Our target was molybdenum cofactor guanylyltransferase from Alcanivoracaceae, or possibly one domain of it. The site was a surface patch formed by helices and their adjoining loops.

Target sequence: MSHYTLIILAGGAGRRMGGADKGLLPWHGQPVVQHLLQRFNDASQHLLVVNRHLAEYRALAAPFGAQVLQDQSEALLGPLAGLQAALSAARCAQCVLLPCDMPRLPATLPRQLCAARLDTADIAVLHDGQRLQPLCMALDSGYWQQNLDSWLNDRDRSVHGWLRDKPIRPVQCNEAARDAFANLNYPDEWTSG

Starting minibinder, 92 residues: MITFEEYKKKMEEIQKKYPDDPEKAEKALEELAKKYGGDEEGRRLLVIMFGVYLIERRYRKAGIKLPEEMQKPFEKIRRKAERYLEERRRRR

Modelled complex:
């Protein structure tokens, strides 16, 4: 099996509101990010990209040997800045990016994304049956690091904007769970504390 | 330098001082860990221990029981921090 670096974008989604941190929301009695680390523990490296609550994320990460990267620019510049920081820390050529708020993603998804890449430049992106999910992707760290660095200096910071002219391989996951790709929908009051 | 019980008491004092400001609490803990940690790994362990305490407090406040899958790794972290501080005191 090929090795991959798992990158989870955890923590506040670049908003100034402050209290919302989806990675720490309890889902079935555990923080969401813990479920993802347990489910995808076959990755060769785990990177959690966060901007707040570092001590809590480090405590959750420690049993899995996961590395916590603090990236203040994600709060200001969006998820591509978080990806940029993670690609710099990645040990594997293959990287899989996942958001922290899809706790039902199938365990097979990272390897399906990696397998869909035919060339080094390919970016595999999850298609949920209705639309692309751009924060669920596989890409080569070395190939894309400089391109992403350049993009973030000069361009809009949207993921869709960056991906628009890239070689995208859409991936439909064959697992039949109806809500496999649903985002978490908890009220915000638990995360304000 | 400091016993584990003394370090634990100082963590509790930081939380009482900043009950609704986790960023200030984390900054104060980083200073505490700098004071009593002898190397970078030791300081990181002491900060991780504070993270364990914060998560446990969240669950207590919410009335949610911490599952065994979290309790066991958190207990290992506590014991590792205790051994670190004890060894540091003995070698000092």
């Amino acid at each position: 099996m090929s090795h991959y670096t798992l990158i989870i974008l955890a923590g506040g989604a670049g908003r100034r509101m402050g209290g919302a941190d989806k990675g720490l929301l309890p889902w079935h009695g555990q923080p969401v990010v813990q479920h993802l680390l347990q489910r995808f523990n076959d990755a060769s490296q785990h990177l959690l990209v966060v901007n707040r609550h570092l001590a809590e994320y480090r405590a959750l990460a420690a049993p899995f040997g996961a590395q916590v990267l603090q990236d203040q620019s994600e709060a200001l510049l969006g998820p591509l800045a978080g990806l940029q920081a993670a690609l710099s820390a990645a040990r594997c050529a293959q990287c899989v990016l996942l958001p922290c708020d899809m706790p039902r993603l199938p365990a097979t998804l990272p390897r399906q994304l990696c397998a869909a890449r035919l060339d080094t430049a390919d970016i595999a992106v999850l298609h949920d049956g209705q639309r692309l999910q751009p924060l669920c992707m596989a890409l080569d760290s070395g190939y894309w690091q400089q391109n992403l660095d350049s993009w973030l200096n000069d361009r809009d910071r949207s993921v869709h904007g960056w991906l628009r002219d890239k070689p995208i391989r859409p991936v439909q996951c064959n697992e039949a769970a109806r809500d496999a790709f649903a985002n978490l929908n908890y009220p915000d009051e638990w995360t304000s504390g | 330098m400091i016993t584990f019980e003394e370090y634990k008491k100082k963590m509790e004092e930081i939380q009482k001082k900043y009950p609704d400001d986790p960023e200030k609490a984390e900054k104060a803990l980083e200073e505490l860990a700098k004071k009593y940690g002898g190397d970078e790994e030791g300081r990181r362990l002491l900060v991780i221990m504070f993270g364990v305490y914060l998560i446990e407090r969240r669950y207590r406040k919410a009335g949610i029981k911490l599952p065994e899958e979290m309790q066991k790794p958190f207990e290992k972290i506590r014991r590792k921090a205790e051994r670190y501080l004890e060894e540091r005191r003995r070698r000092r």

The binder set its third and fourth helices against the target, chiefly from target Ala55 to Pro63 and from Gly29 to Gln34. Every structure here was generated by a model, and every effect on binding was predicted from those structures rather than measured. Each variant carried a mutation in the binder and was compared with the reference, the best design up to that point.

## Variant 1: F74H

F74H replaced binder Phe74, which rested on target Ala59 from the fourth helix. The variant ranked worse, and the model could not place it confidently. Histidine's more polar ring was probably a poorer partner for an alanine methyl group.

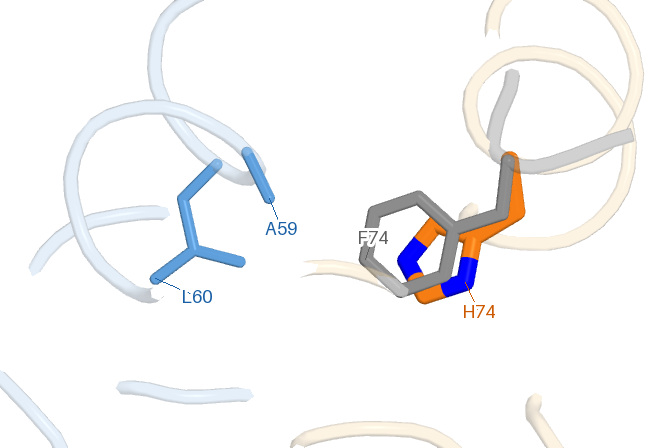
F74H is laid onto the reference pose near target Ala59 and Leu60, with the old side chain gray, the new one orange and target residues blue. Here and below, any dashes link polar atoms that lie close in one sampled model; a bond that most other predictions lack is treated as absent in the text.

## Variant 2: G51W

In the binder's third helix, Gly51 grazed target Ala55, Glu56 and Ala59, and G51W gave it the largest side chain. This was predicted to weaken binding greatly. No reliable pose emerged, perhaps because the helices lay too close to admit an indole ring.

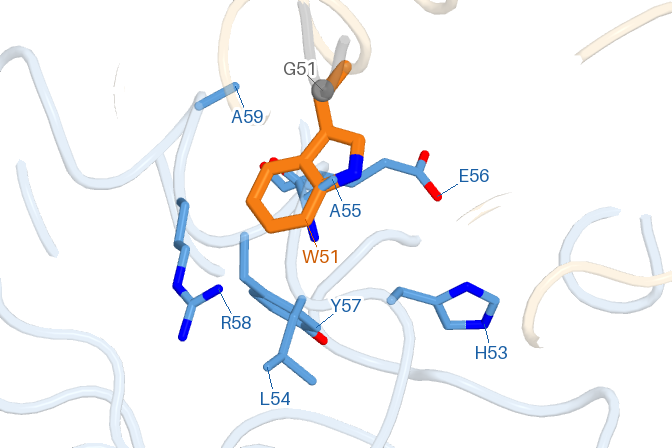
G51W is overlaid on the reference pose beside target His53 through Ala59.

## Variant 3: Y59M

Y59M changed binder Tyr59, a third-helix residue that hydrogen-bonded to the backbone of target Gly29. By the model, the variant was far less likely to bind. Its placement was uncertain, but losing both the hydroxyl and the ring may have removed an anchor on the target loop.

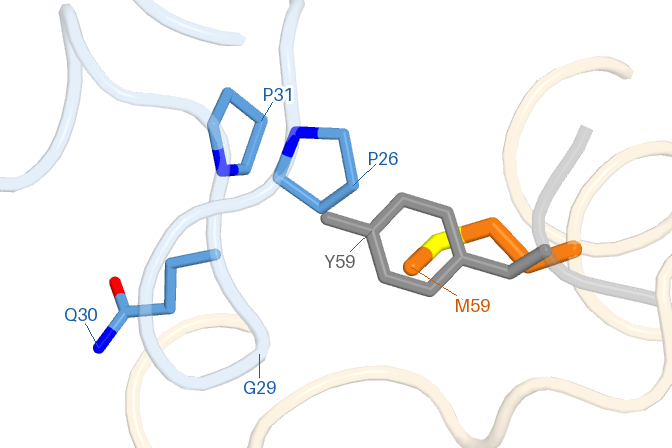
Y59M is superimposed on the reference pose near target Pro26, Gly29, Gln30 and Pro31.

## Variant 4: V47A

Binder Val47, also in the third helix, sat against target Ala55, and V47A shortened it. The mutation was expected to hurt badly. The model found no convincing arrangement, though alanine plausibly fell short of the surface that valine had covered.

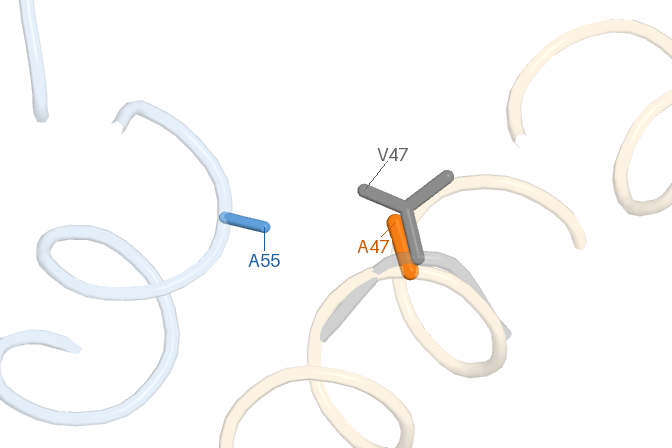
V47A is laid onto the reference pose opposite target Ala55.

## Variant 5: R44D

R44D reversed the charge of binder Arg44, a third-helix residue with no consistent target contact. This variant ranked far better and became the reference. Asp44 lay against target Arg58 and formed a salt bridge with it, so the mutation probably turned repulsion between arginines into attraction.

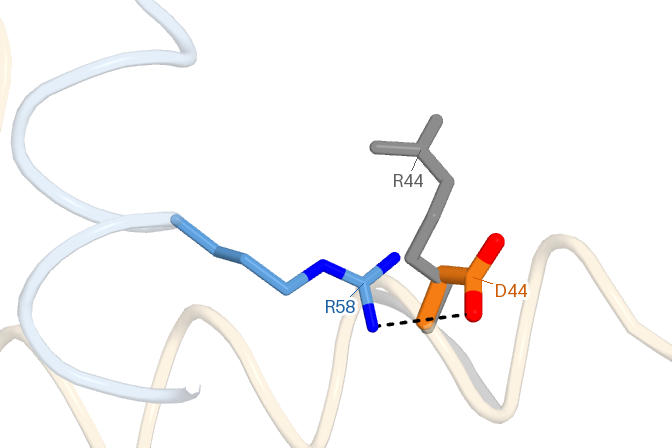
R44D is shown with target Arg58.

## Variant 6: G51N

With Asp44 carried forward, G51N revisited the binder glycine that skimmed target Ala55, Glu56 and Ala59. Predicted binding fell sharply, and no trustworthy pose was found. Both a modest polar side chain and a large aromatic one had now fared poorly, suggesting a lack of room.

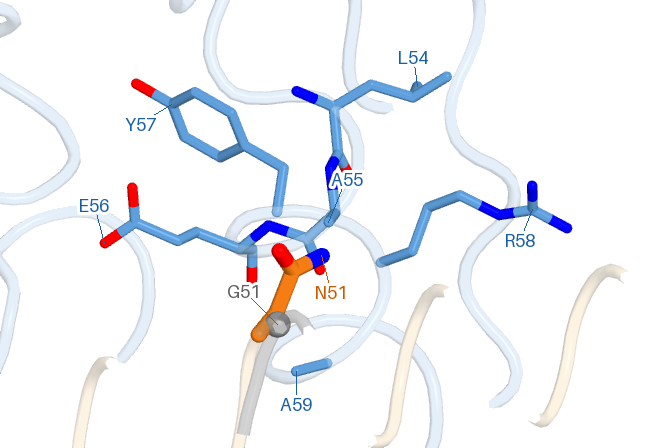
G51N is overlaid on the reference pose beside target Leu54 through Ala59.

## Variant 7: F74L

F74L put leucine where binder Phe74 met target Ala59. It was expected to hurt. Leu74 only brushed that alanine, although binder Pro67 picked up contact with target Gly29. Taken with histidine, this suggested that the position needed both size and nonpolar character.

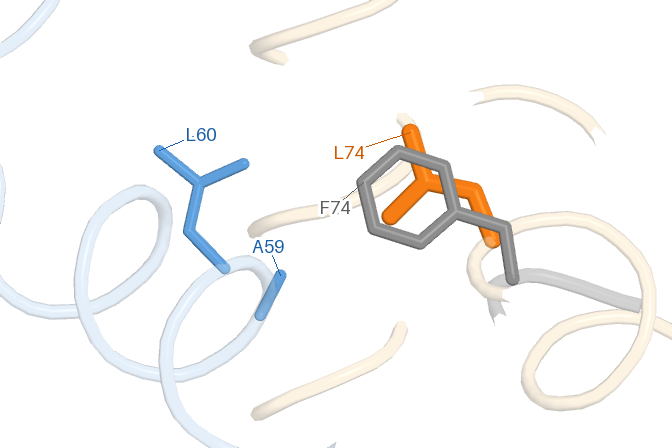
F74L appears beside target Ala59 and Leu60.

## Variant 8: I55A

I55A trimmed binder Ile55, which reached from the third helix to target Glu56 and Leu60. The variant ranked far worse. The alanine still touched Glu56 but missed Leu60. Elsewhere, binder Ile48 lost target Ala62, while binder Tyr59 gained target Pro31. The lost hydrophobic packing was the likely cost.

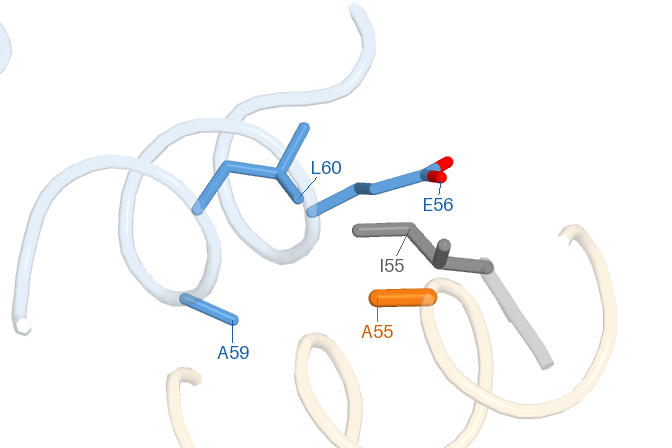
I55A is shown facing target Glu56, Ala59 and Leu60.

## Variant 9: E26Q

In the reference, Glu26 of the binder's second helix touched target His53 and hydrogen-bonded to the backbone of target Leu54. E26Q removed its charge, and the model predicted much weaker binding. The pose shifted, leaving Gln26 only glancing contact with target Leu54 and Ala55. A carboxylate may have held that backbone better than a neutral amide could.

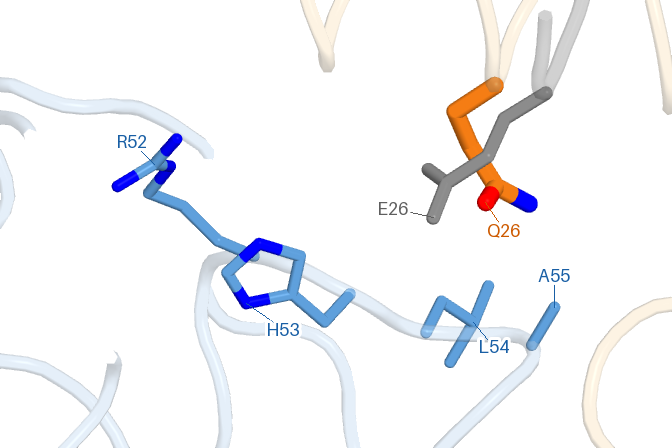
E26Q appears near target Arg52, His53, Leu54 and Ala55.

## Variant 10: M70H

M70H replaced binder Met70, which lay across target Gln30 and Pro31 from the fourth helix. This was expected to hurt considerably. His70 instead touched and hydrogen-bonded to target Gln34, which apparently did not repay the loss of methionine's flexible packing on the loop.

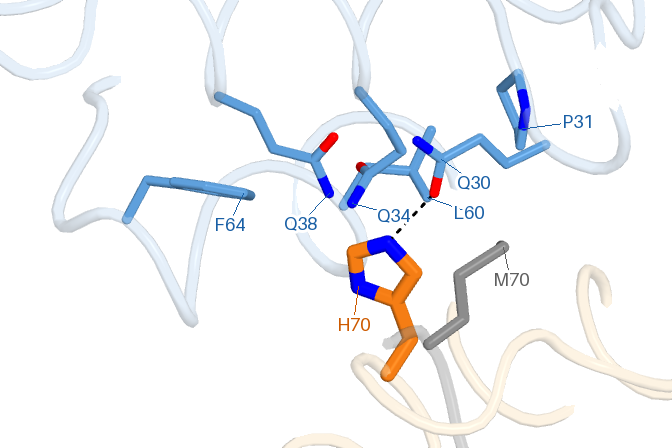
M70H is shown among target residues including Gln30, Pro31 and Gln34.

## Variant 11: L54I

Binder Leu54, in the third helix, leaned on target Glu56, and L54I moved its branch point. The ranking was essentially unchanged, so the reference stayed. Isoleucine kept the contact, presumably because it offered similar nonpolar bulk.

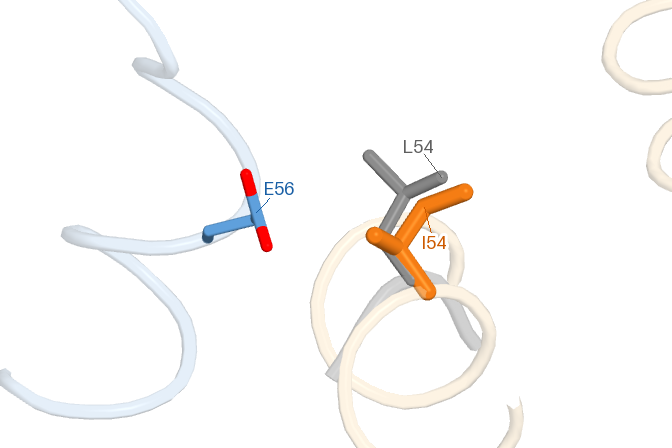
L54I is shown beside target Glu56.

## Variant 12: Y59K

Y59K introduced a positive charge at binder Tyr59, which in this reference lightly touched target Pro26, Gly29, Gln30 and Pro31. By the model, binding became far less likely. Lys59 lay against target Trp190 instead, and binder Glu69 gained a hydrogen bond to target Gln30. As with methionine, a flexible chain seemed unable to replace tyrosine at the loop.

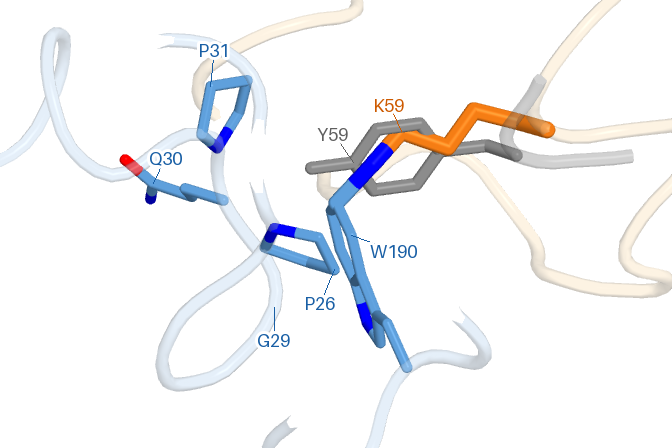
Y59K appears with target Pro26, Gly29, Gln30, Pro31 and Trp190.

## Variant 13: L54F

L54F placed an aromatic ring where binder Leu54 met target Glu56. The variant ranked worse. Phenylalanine touched the same glutamate, so the contacts did not explain the drop.

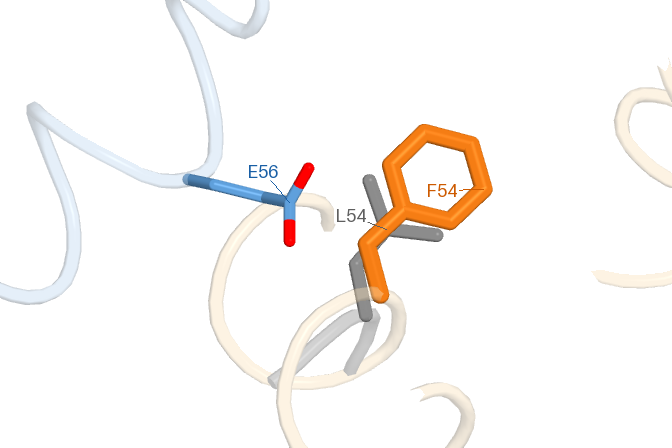
L54F is shown next to target Glu56.

## Variant 14: A62M

A62M lengthened binder Ala62, which sat late in the third helix and had no lasting target contact in the reference. The mutation was predicted to strengthen binding and was carried forward with R44D. Met62 reached target Pro26, and binder Arg58 gained contact with target Leu24. Binder Tyr59 also hydrogen-bonded to that leucine's backbone and settled against target Gln30. The longer nonpolar chain probably helped seat this end of the helix.

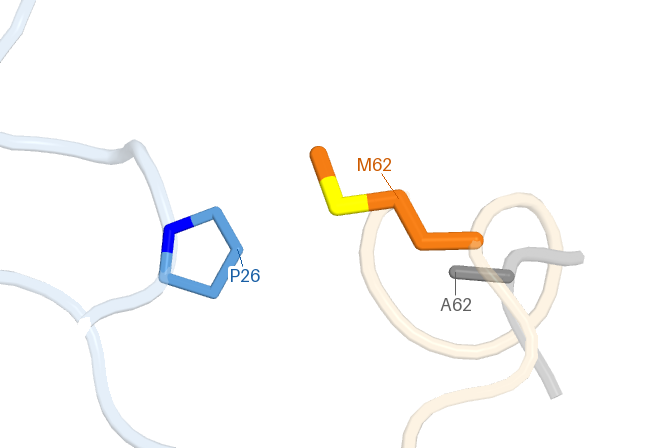
A62M is shown with target Pro26.

## Variant 15: I64L

In the loop after the third helix, binder Ile64 rested on target Pro26, and I64L swapped it for its isomer. This was expected to make little difference and was not kept. Leu64 met the same proline, suggesting that either shape could cover it.

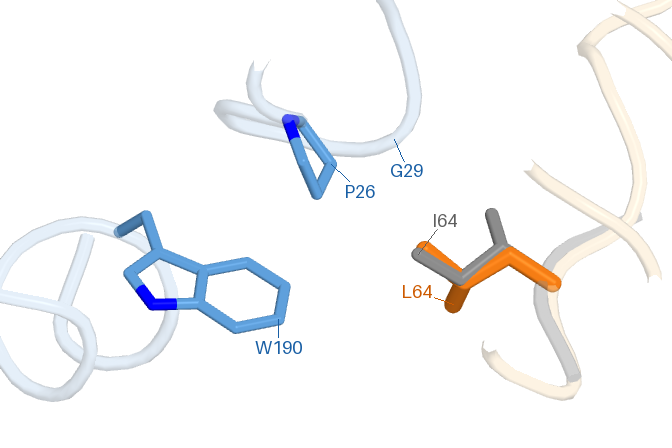
I64L appears near target Pro26, Gly29 and Trp190.

## Variant 16: I55T

I55T put a smaller, polar residue in place of binder Ile55, the partner of target Glu56 and Leu60. It was predicted to weaken binding severely. Thr55 merely grazed Glu56, and binder Arg58 and Tyr59 lost the contacts gained with A62M. Like alanine, threonine probably lacked the nonpolar reach for target Leu60.

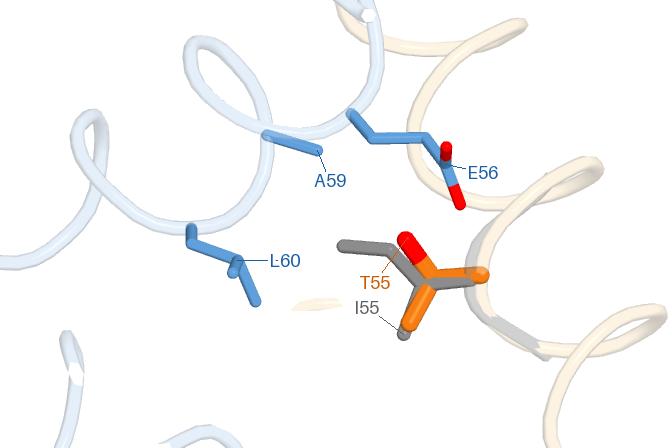
I55T is shown opposite target Glu56, Ala59 and Leu60.

## Variant 17: L29Y

L29Y enlarged binder Leu29, a second-helix residue that just reached target Ala55. The variant ranked worse. Tyr29 found no stable target partner, and binder Arg58 and Tyr59 lost the contacts gained with A62M, while binder Tyr59 and Pro67 engaged target Gly29. The ring may have disturbed the binder's seating indirectly.

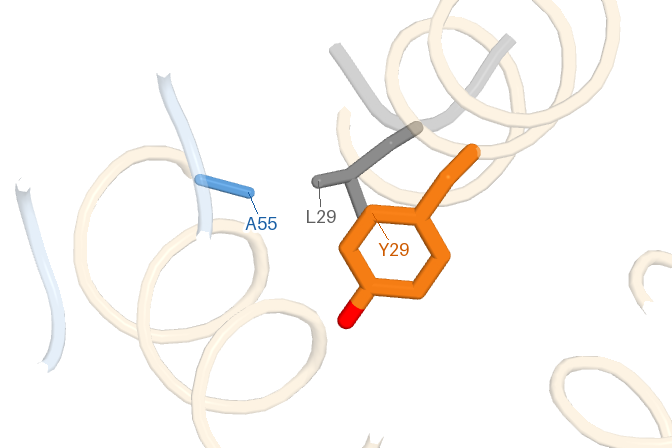
L29Y appears with target Ala55.

## What the predictions favored

The best design was variant 14, carrying R44D and A62M. It ranked far better than the start, and its interface was predicted with confidence.

Final sequence: MITFEEYKKKMEEIQKKYPDDPEKAEKALEELAKKYGGDEEGRDLLVIMFGVYLIERRYRKMGIKLPEEMQKPFEKIRRKAERYLEERRRRR

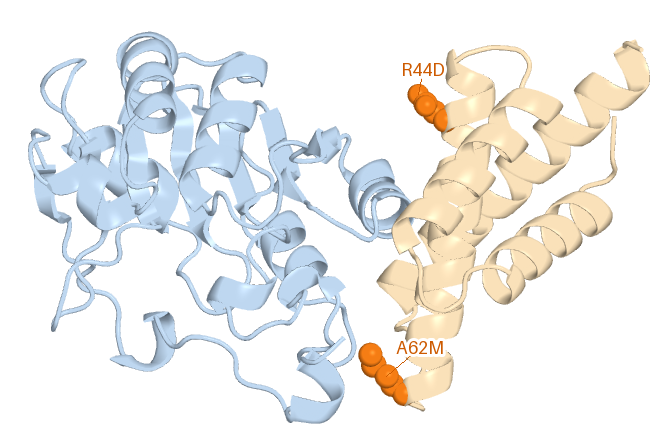
The final complex is shown with the target pale blue, the binder pale orange and the side chains that differ from the start as orange spheres.

So what did this target want? At the center, the predictions favored a close fit to the target helix spanning Ala55 to Pro63. Binder Gly51 appeared to leave the necessary room, while Val47, Ile55 and Phe74 supplied nonpolar bulk. Binder Ile48 and Pro73 also lay on this helix but were never varied.

Around that center, the predictions favored well-placed charges: binder Asp44 opposite target Arg58, and binder Glu26 at the backbone near target Leu54 and Ala55. Binder Arg58, also never varied, formed a salt bridge with target Glu56. Along the target's Leu24 to Pro31 stretch, the model preferred binder Tyr59, flexible methionines at 62 and 70, and either isoleucine or leucine at 64. Those isomers also served about equally at binder position 54.

The predictions argued against adding a side chain at binder position 51, shrinking 47, 55 or 74, neutralizing 26, or keeping arginine at 44. They also disfavored the aromatic replacements tried at 29, 54 and 70, and trading the tyrosine at 59 for a flexible chain.